# Side-chain edits in a minibinder against a DUF6941 family protein

The surface covered by the binder consisted of an exposed β-strand edge and the neighboring strands, loops and short helix of a DUF6941 family protein from Herbaspirillum huttiense. The 66-residue minibinder paired its second strand with that edge, while its helix and first strand lay against the flanking surfaces. All structures and binding effects described here were inferred by computation, and none was measured.

Target sequence: MNNRQIYVIYCDDIRVEMGNKQSLMGVYNTELVVPNLPTSLPKLAICVRIFTPADQPFKEIFIKAMLDDQVLGEAPADPSLLKEMKMSPAFDEDGKSVCYGEISIIMAFAPFVIPHECRLKIHVTIDGELFKGPPLLLRTPLENESVSFAPV

Starting binder sequence: SSEEALEALEEWAEENLEAILESIEESDDDDDDDVKERAAAYVKIGKPEGSDSYYAIIANLTERYR

Computed backbone of the complex, before any changes:
Amino acid sequence: MNNRQIYVIYCDDIRVEMGNKQSLMGVYNTELVVPNLPTSLPKLAICVRIFTPADQPFKEIFIKAMLDDQVLGEAPADPSLLKEMKMSPAFDEDGKSVCYGEISIIMAFAPFVIPHECRLKIHVTIDGELFKGPPLLLRTPLENESVSFAPV
Amino acid sequence: SSEEALEALEEWAEENLEAILESIEESDDDDDDDVKERAAAYVKIGKPEGSDSYYAIIANLTERYR
Repeated sequence: MNNRQIYVIYCDDIRVEMGNKQSLMGVYNTELVVPNLPTSLPKLAICVRIFTPADQPFKEIFIKAMLDDQVLGEAPADPSLLKEMKMSPAFDEDGKSVCYGEISIIMAFAPFVIPHECRLKIHVTIDGELFKGPPLLLRTPLENESVSFAPV
Repeated sequence: SSEEALEALEEWAEENLEAILESIEESDDDDDDDVKERAAAYVKIGKPEGSDSYYAIIANLTERYR
């Protein structure tokens, strides 16, 4: 029942690679610092991964990206995609593993407009239950933060 | 410009969707329900009203048996 999980990663770009894997470029931690506001980025990308136990398939998924309370983009997951999710018997006990159903969602915004200090948020509703990803804080530098131009 | 941003997102979506669909075609087997589930994908491109930004969403169902 509480075995559903979401992952949210904010980054500059996402490319799906051959072999069903992803490259995430310019991954942000908890904050995105810009020299001044308002501003815009050429692109911002978001990787969202959604997991459910094999015996609890999704019926309905809805994703929202928001700046504070303003919706930037939203979509239901395609219901036909959810119907395609077949859960085989999970292996359990004595060396068996439980399979998970997964929906991978990638988003991009271009341009990504930042009007003022705010939080970029991802909310996922799975069968009516709300899951909140960690927000990305969008801000300008703190008073002494500009001195952090260390070479890396 | 808005037209350049839309073209960039359409190209981004097309390239990523193509990669996903190629993976799905490789896993297209018979109706052996005992092995694994299918993968499927779709794309949405949108523009919120009153916005100069475009967004693209690609959803992909991926299954892992072990």

Each mutant was made from, and compared with, the best design so far. Residues belong to the binder unless identified as the target's.

## 1. N60→T

N60, in the second strand, formed a backbone hydrogen bond with target S104. The predicted effect of threonine was positive, and the edit was carried forward. T60 made the same bond, so the contacts did not explain the gain. As a β-branched residue, threonine may have favored the extended conformation needed for strand pairing.

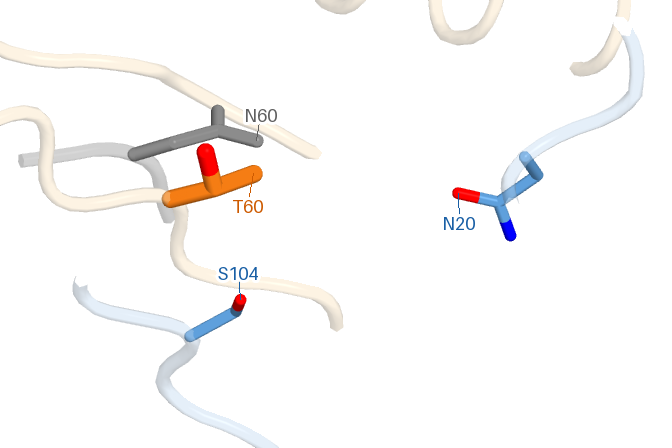
N60→T beside target N20 and S104, with the old side chain in gray, the new one in orange and target residues in blue. The close-ups each come from a single predicted structure, whose polar contacts are dashed; the text follows the consensus of the predictions, so the two can differ.

## 2. N16→R

From the helix, N16 hydrogen-bonded to the backbone of target I14 and V16 and rested against target V16 and I106. Predicted binding was weaker with arginine. R16 gained a salt bridge to target D13 but lost the bond to target V16, and nearby W12 lost its bond to target I14 and its contact with target M107. The longer side chain probably disturbed an arrangement worth more than the added charge pair.

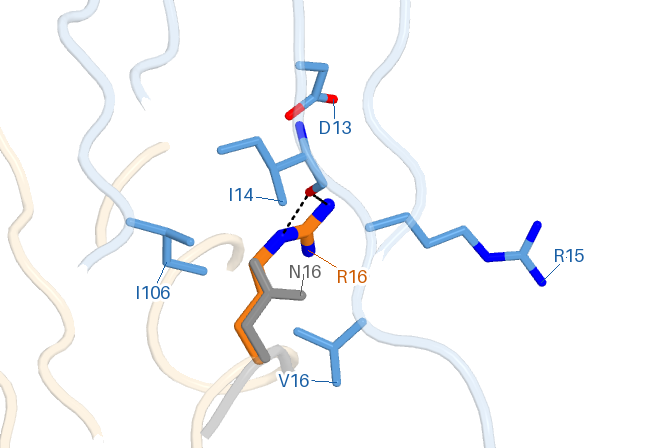
N16→R with target D13, I14, R15, V16 and I106.

## 3. L61→P

L61, in the second strand, lay against target M85 and I103. Proline was computed to be strongly unfavorable. It only grazed the target, and although new contacts appeared elsewhere, R64 lost its backbone pairing with target Y100. Proline lacks an amide hydrogen and restricts the backbone, so it likely distorted this end of the strand.

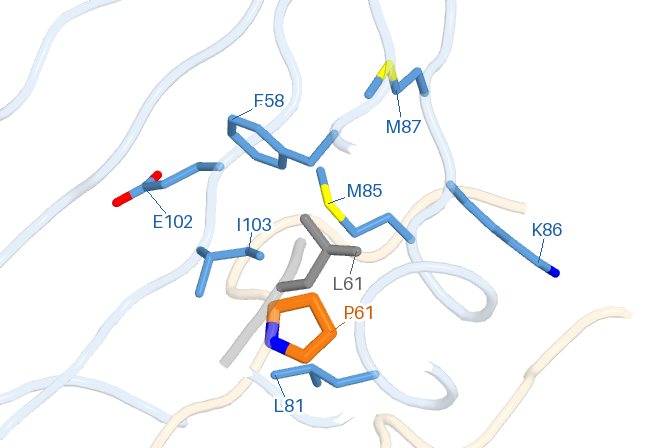
L61→P with target L81, M85, E102 and I103.

## 4. L61→F

The same leucine, in contact with target M85 and I103, was changed to phenylalanine. Predicted binding was essentially unchanged, and leucine was retained. The ring met target A77, L82 and I103, apparently exchanging one set of hydrophobic contacts for another of similar value.

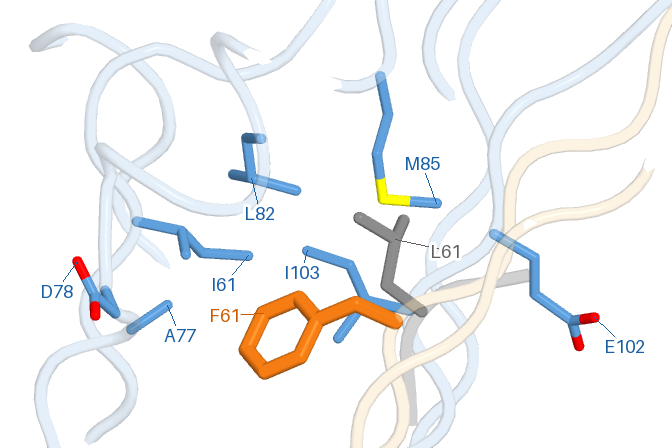
L61→F with target A77, L82, M85 and I103.

## 5. A56→G

A56, in the second strand, paired through its backbone with target A108. Glycine had a negative predicted effect. The hydrogen bond persisted, and A5 and Y55 even gained contacts, so the contacts did not account for the decline. The flexibility of glycine may have made the strand more costly to order.

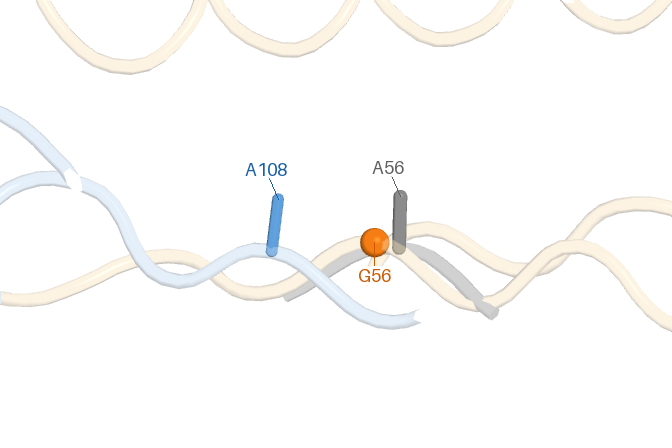
A56→G opposite target A108.

## 6. I58→W

I58, midway along the second strand, engaged target I106 through both backbone hydrogen bonding and side-chain packing. With tryptophan, predicted binding was much weaker. The mutant could not be placed reliably on the target, leaving its contacts unknown. The indole may have been too bulky for a site where W12 and N16 also converged on target I106.

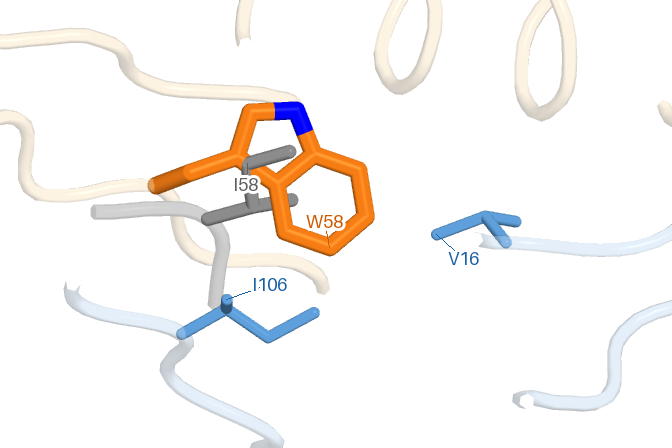
I58→W with target V16 and I106.

## 7. Y42→I

In the best design so far, Y42 of the first strand leaned on target L81. Isoleucine was computed to be favorable and was carried forward alongside T60.

I42 itself made only marginal contact, with target M85. Elsewhere, R38 gained a hydrogen bond to target N20, E63 reached target V98, and R64 paired with the backbone of target C99. The contact of L9 with target A110 and the bond from K44 to target E74 were lost. The benefit was thus probably indirect: a smaller, strand-favoring residue may have let the binder settle so that its pairing extended further.

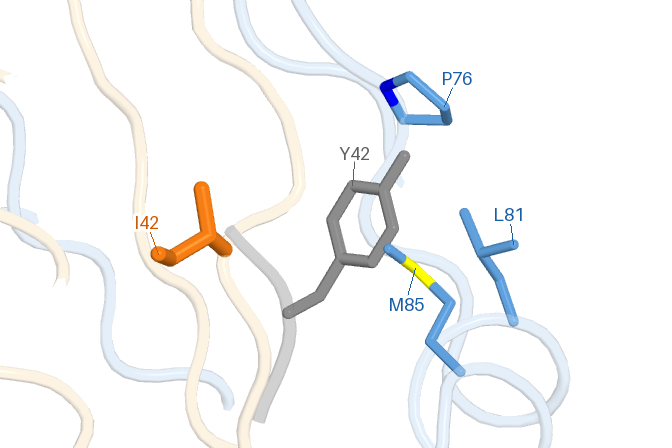
Y42→I with target P76, L81 and M85.

## 8. W12→V

The helix residue W12 hydrogen-bonded to target D13 and the backbone of target I14, and covered target I106, M107 and A108. The predicted effect of valine was strongly negative. No dependable bound arrangement emerged. A short aliphatic side chain presumably could neither span this patch nor satisfy its polar groups.

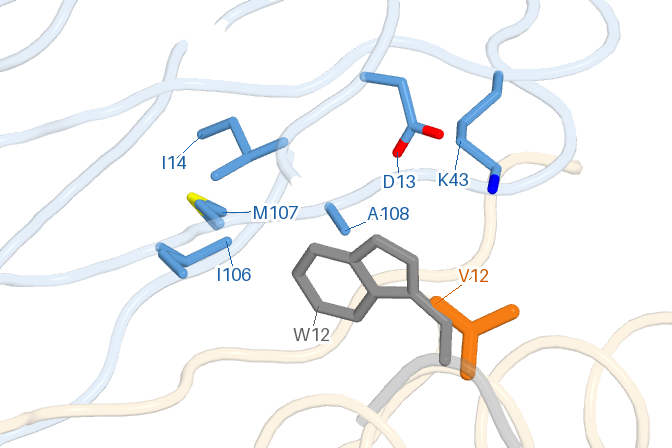
W12→V with target D13, I14, I106, M107 and A108.

## 9. L9→N

L9, one helical turn before W12, contacted target A108. Asparagine was computed to be neutral and was not adopted. It hydrogen-bonded to the backbone of target A110, while S53 switched from target P111 to target V113 and N16 lost its bond to target I14. Gains and losses appeared to cancel.

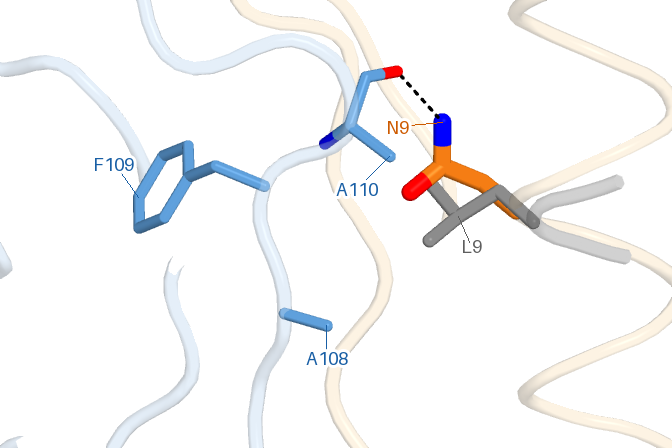
L9→N with target A108, F109 and A110.

## 10. R66→S

The C-terminal R66 rested on target C99. Serine left predicted binding about where it had been, and arginine stayed. S66 formed a backbone hydrogen bond with target V98, and Y55 gained contact with target L72. The long, charged side chain seemed dispensable at this terminus.

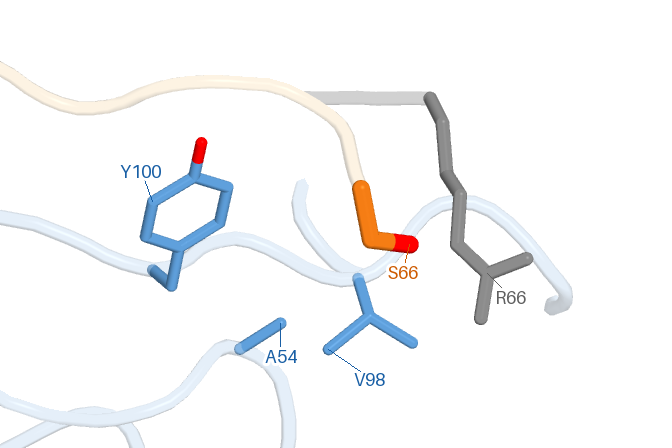
R66→S with target A54, V98 and Y100, the earlier binder superimposed on the new pose.

## 11. R38→W

R38, in the first strand, hydrogen-bonded to target N20. Predicted binding became far weaker with tryptophan. W38 lost that bond and merely brushed target E84. Despite some new packing elsewhere, the contacts of E63 and R64 with target V98 and C99, acquired with Y42→I, disappeared. A flexible polar side chain probably suited this site better than a rigid aromatic one.

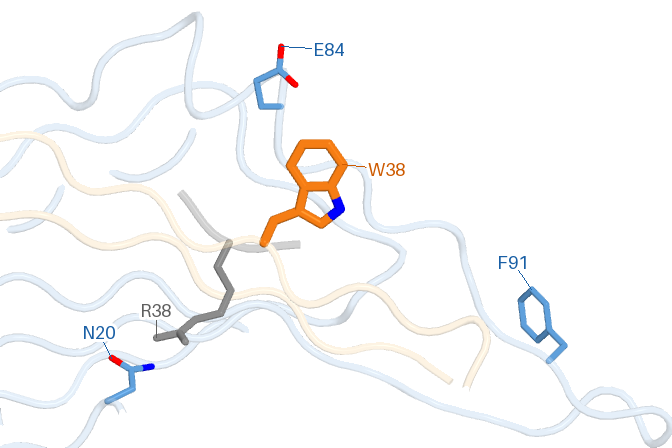
R38→W with target N20, E84 and F91.

## 12. A56→P

A56, the backbone partner of target A108, was replaced by proline. The edit was computed to be highly unfavorable. The binder shifted, the bond to target A108 vanished, and Y54 also lost its pairing with target A110. Because proline cannot donate a backbone hydrogen bond, it likely opened this stretch of the shared sheet.

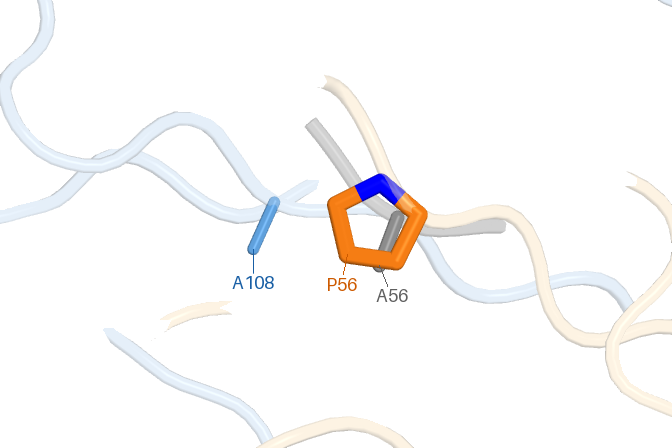
A56→P opposite target A108.

## 13. A56→I

Isoleucine was placed at the same position, where alanine paired with target A108. There was no appreciable predicted effect, and alanine was kept. I56 preserved the backbone bond, while L9 and K44 regained contacts with target A110 and E74, respectively. Together with the glycine and proline mutants, this suggested that position 56 depended more on a stable strand backbone than on side-chain size.

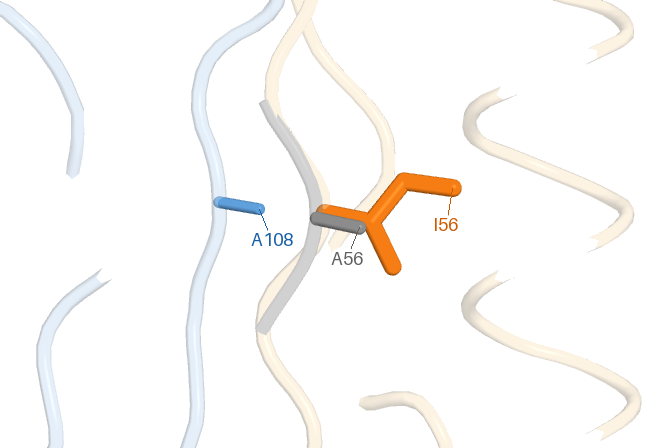
A56→I opposite target A108.

## 14. A5→Q

Near the start of the helix, A5 was only just within reach of target A110 and P111. Predicted binding was similar with glutamine, which was not carried forward. Q5 made glancing contact with target P111, consistent with a peripheral position that contributed little.

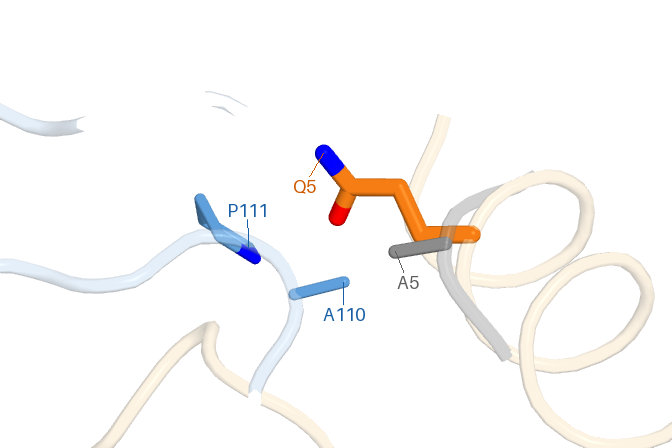
A5→Q with target A110 and P111.

## 15. A59→Y

A59, in the second strand, sat against target L82. Tyrosine was computed to be unfavorable. It nevertheless made extensive contacts, hydrogen-bonding to the backbone of target I63, A75 and A77 and lodging among target residues including P76, L81, I103 and I105. E63 lost its contact with target V98. Accommodating so large a ring may have strained the surrounding structure more than the new interactions repaid.

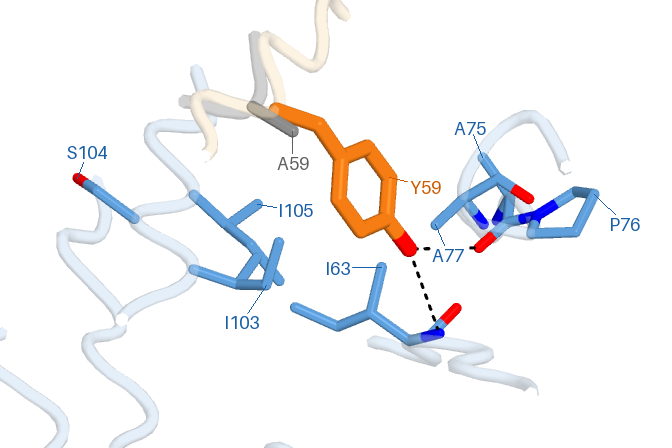
A59→Y with target I63, A75, P76, A77, I103 and I105.

## 16. W12→F

W12, which bonded to target D13 and I14 and lay across target I106 to A108, was changed to phenylalanine. The predicted effect was large and negative. F12 still touched target I106 and A108 but made no hydrogen bonds to the target. The binder moved, and N16 and R64 also lost bonds. An aromatic ring alone appeared insufficient, perhaps because the indole NH helped to position the helix.

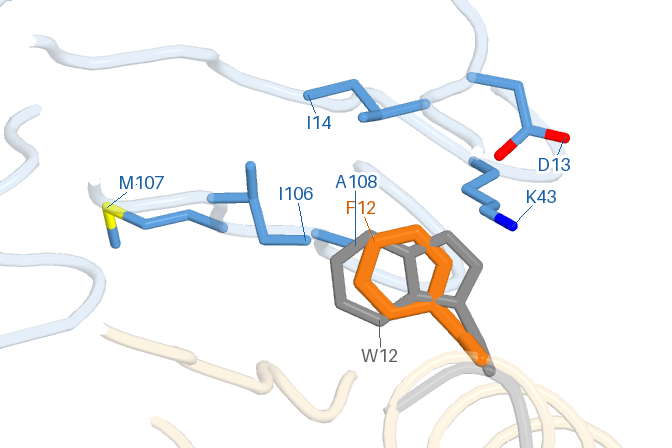
W12→F with target D13, I14, I106, M107 and A108.

## 17. W12→H

Histidine was substituted for the same tryptophan, with its polar contacts to target D13 and I14 and its packing over target I106 to A108. Predicted binding was markedly weaker. H12 hydrogen-bonded to target D13, K43 and the I14 backbone, but the packing was gone, and N16 and I58 no longer pressed against target I106. The mutants at this position together implied a need for both hydrogen bonding and a broad nonpolar face.

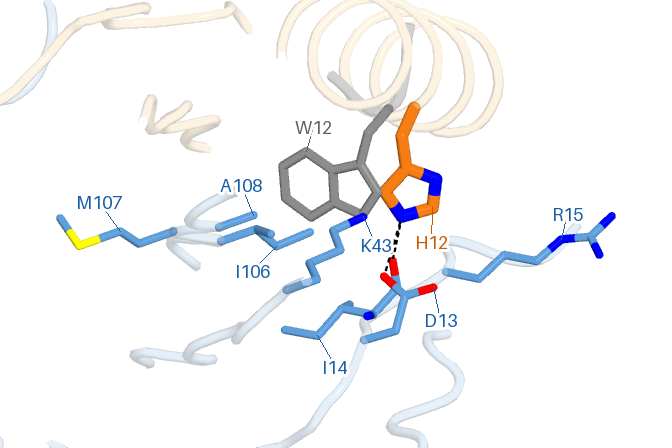
W12→H with target D13, I14, K43, I106 and A108.

## 18. A40→G

A40, in the first strand, had only a faint contact with target K86. Glycine was computed to be very unfavorable. G40 made no persistent target contact, Y65 lost its packing against target V98, and K44 regained a bond to target E74. These modest changes did not explain the size of the effect. Glycine may have destabilized the binder's own sheet.

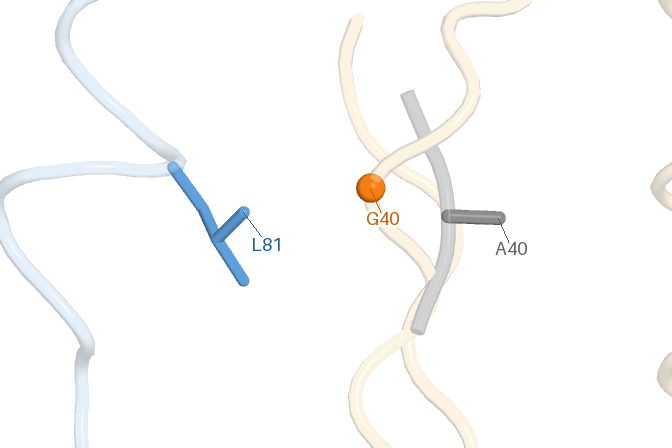
A40→G with target L81.

## The resulting design

The best design overall was N60→T + Y42→I, obtained as mutant 7. Its predicted binding was much stronger than that of the starting design, and its interface was modelled with confidence.

Final binder sequence: SSEEALEALEEWAEENLEAILESIEESDDDDDDDVKERAAAIVKIGKPEGSDSYYAIIATLTERYR

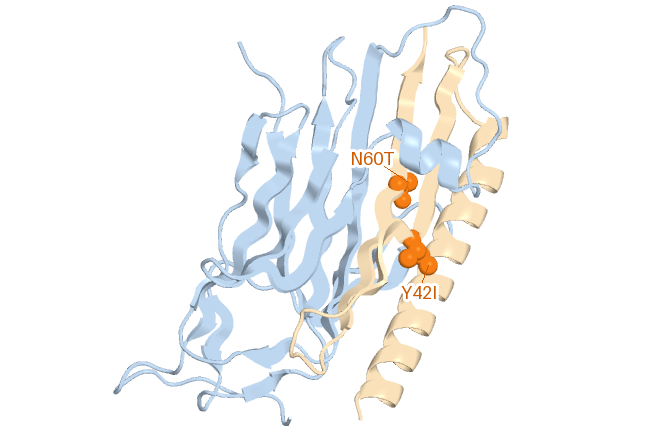
The whole final complex, with the target in pale blue, the binder in pale orange and the side chains from N60→T + Y42→I as orange spheres.

## What the predictions favored

The predictions favored an unbroken binder strand along the target's edge, with Y54, A56, I58, T60, T62 and R64 paired to target A110, A108, I106, S104, E102 and Y100, respectively. Strand-compatible side chains suited it: alanine or isoleucine at 56, isoleucine over tryptophan at 58, and threonine over asparagine at 60. On the strand's other face, alanine was preferred to tyrosine at 59, while 61 accepted either leucine or phenylalanine.

In the helix, the predictions favored tryptophan at 12, the only residue tried there that combined bonds to target D13 and I14 with packing over target I106 to A108. Beside it, the short, polar N16 was preferred to arginine. In the first strand, they favored arginine at 38 near target N20, alanine at 40 and β-branched isoleucine at 42. Positions 5, 9 and 66 tolerated the polar replacements tried.

The edits predicted to weaken binding, and so to be avoided, were proline or glycine in the strands, large aromatics at 38, 58 or 59, and replacements that disturbed W12 and N16. Additional contacts alone did not ensure stronger predicted binding.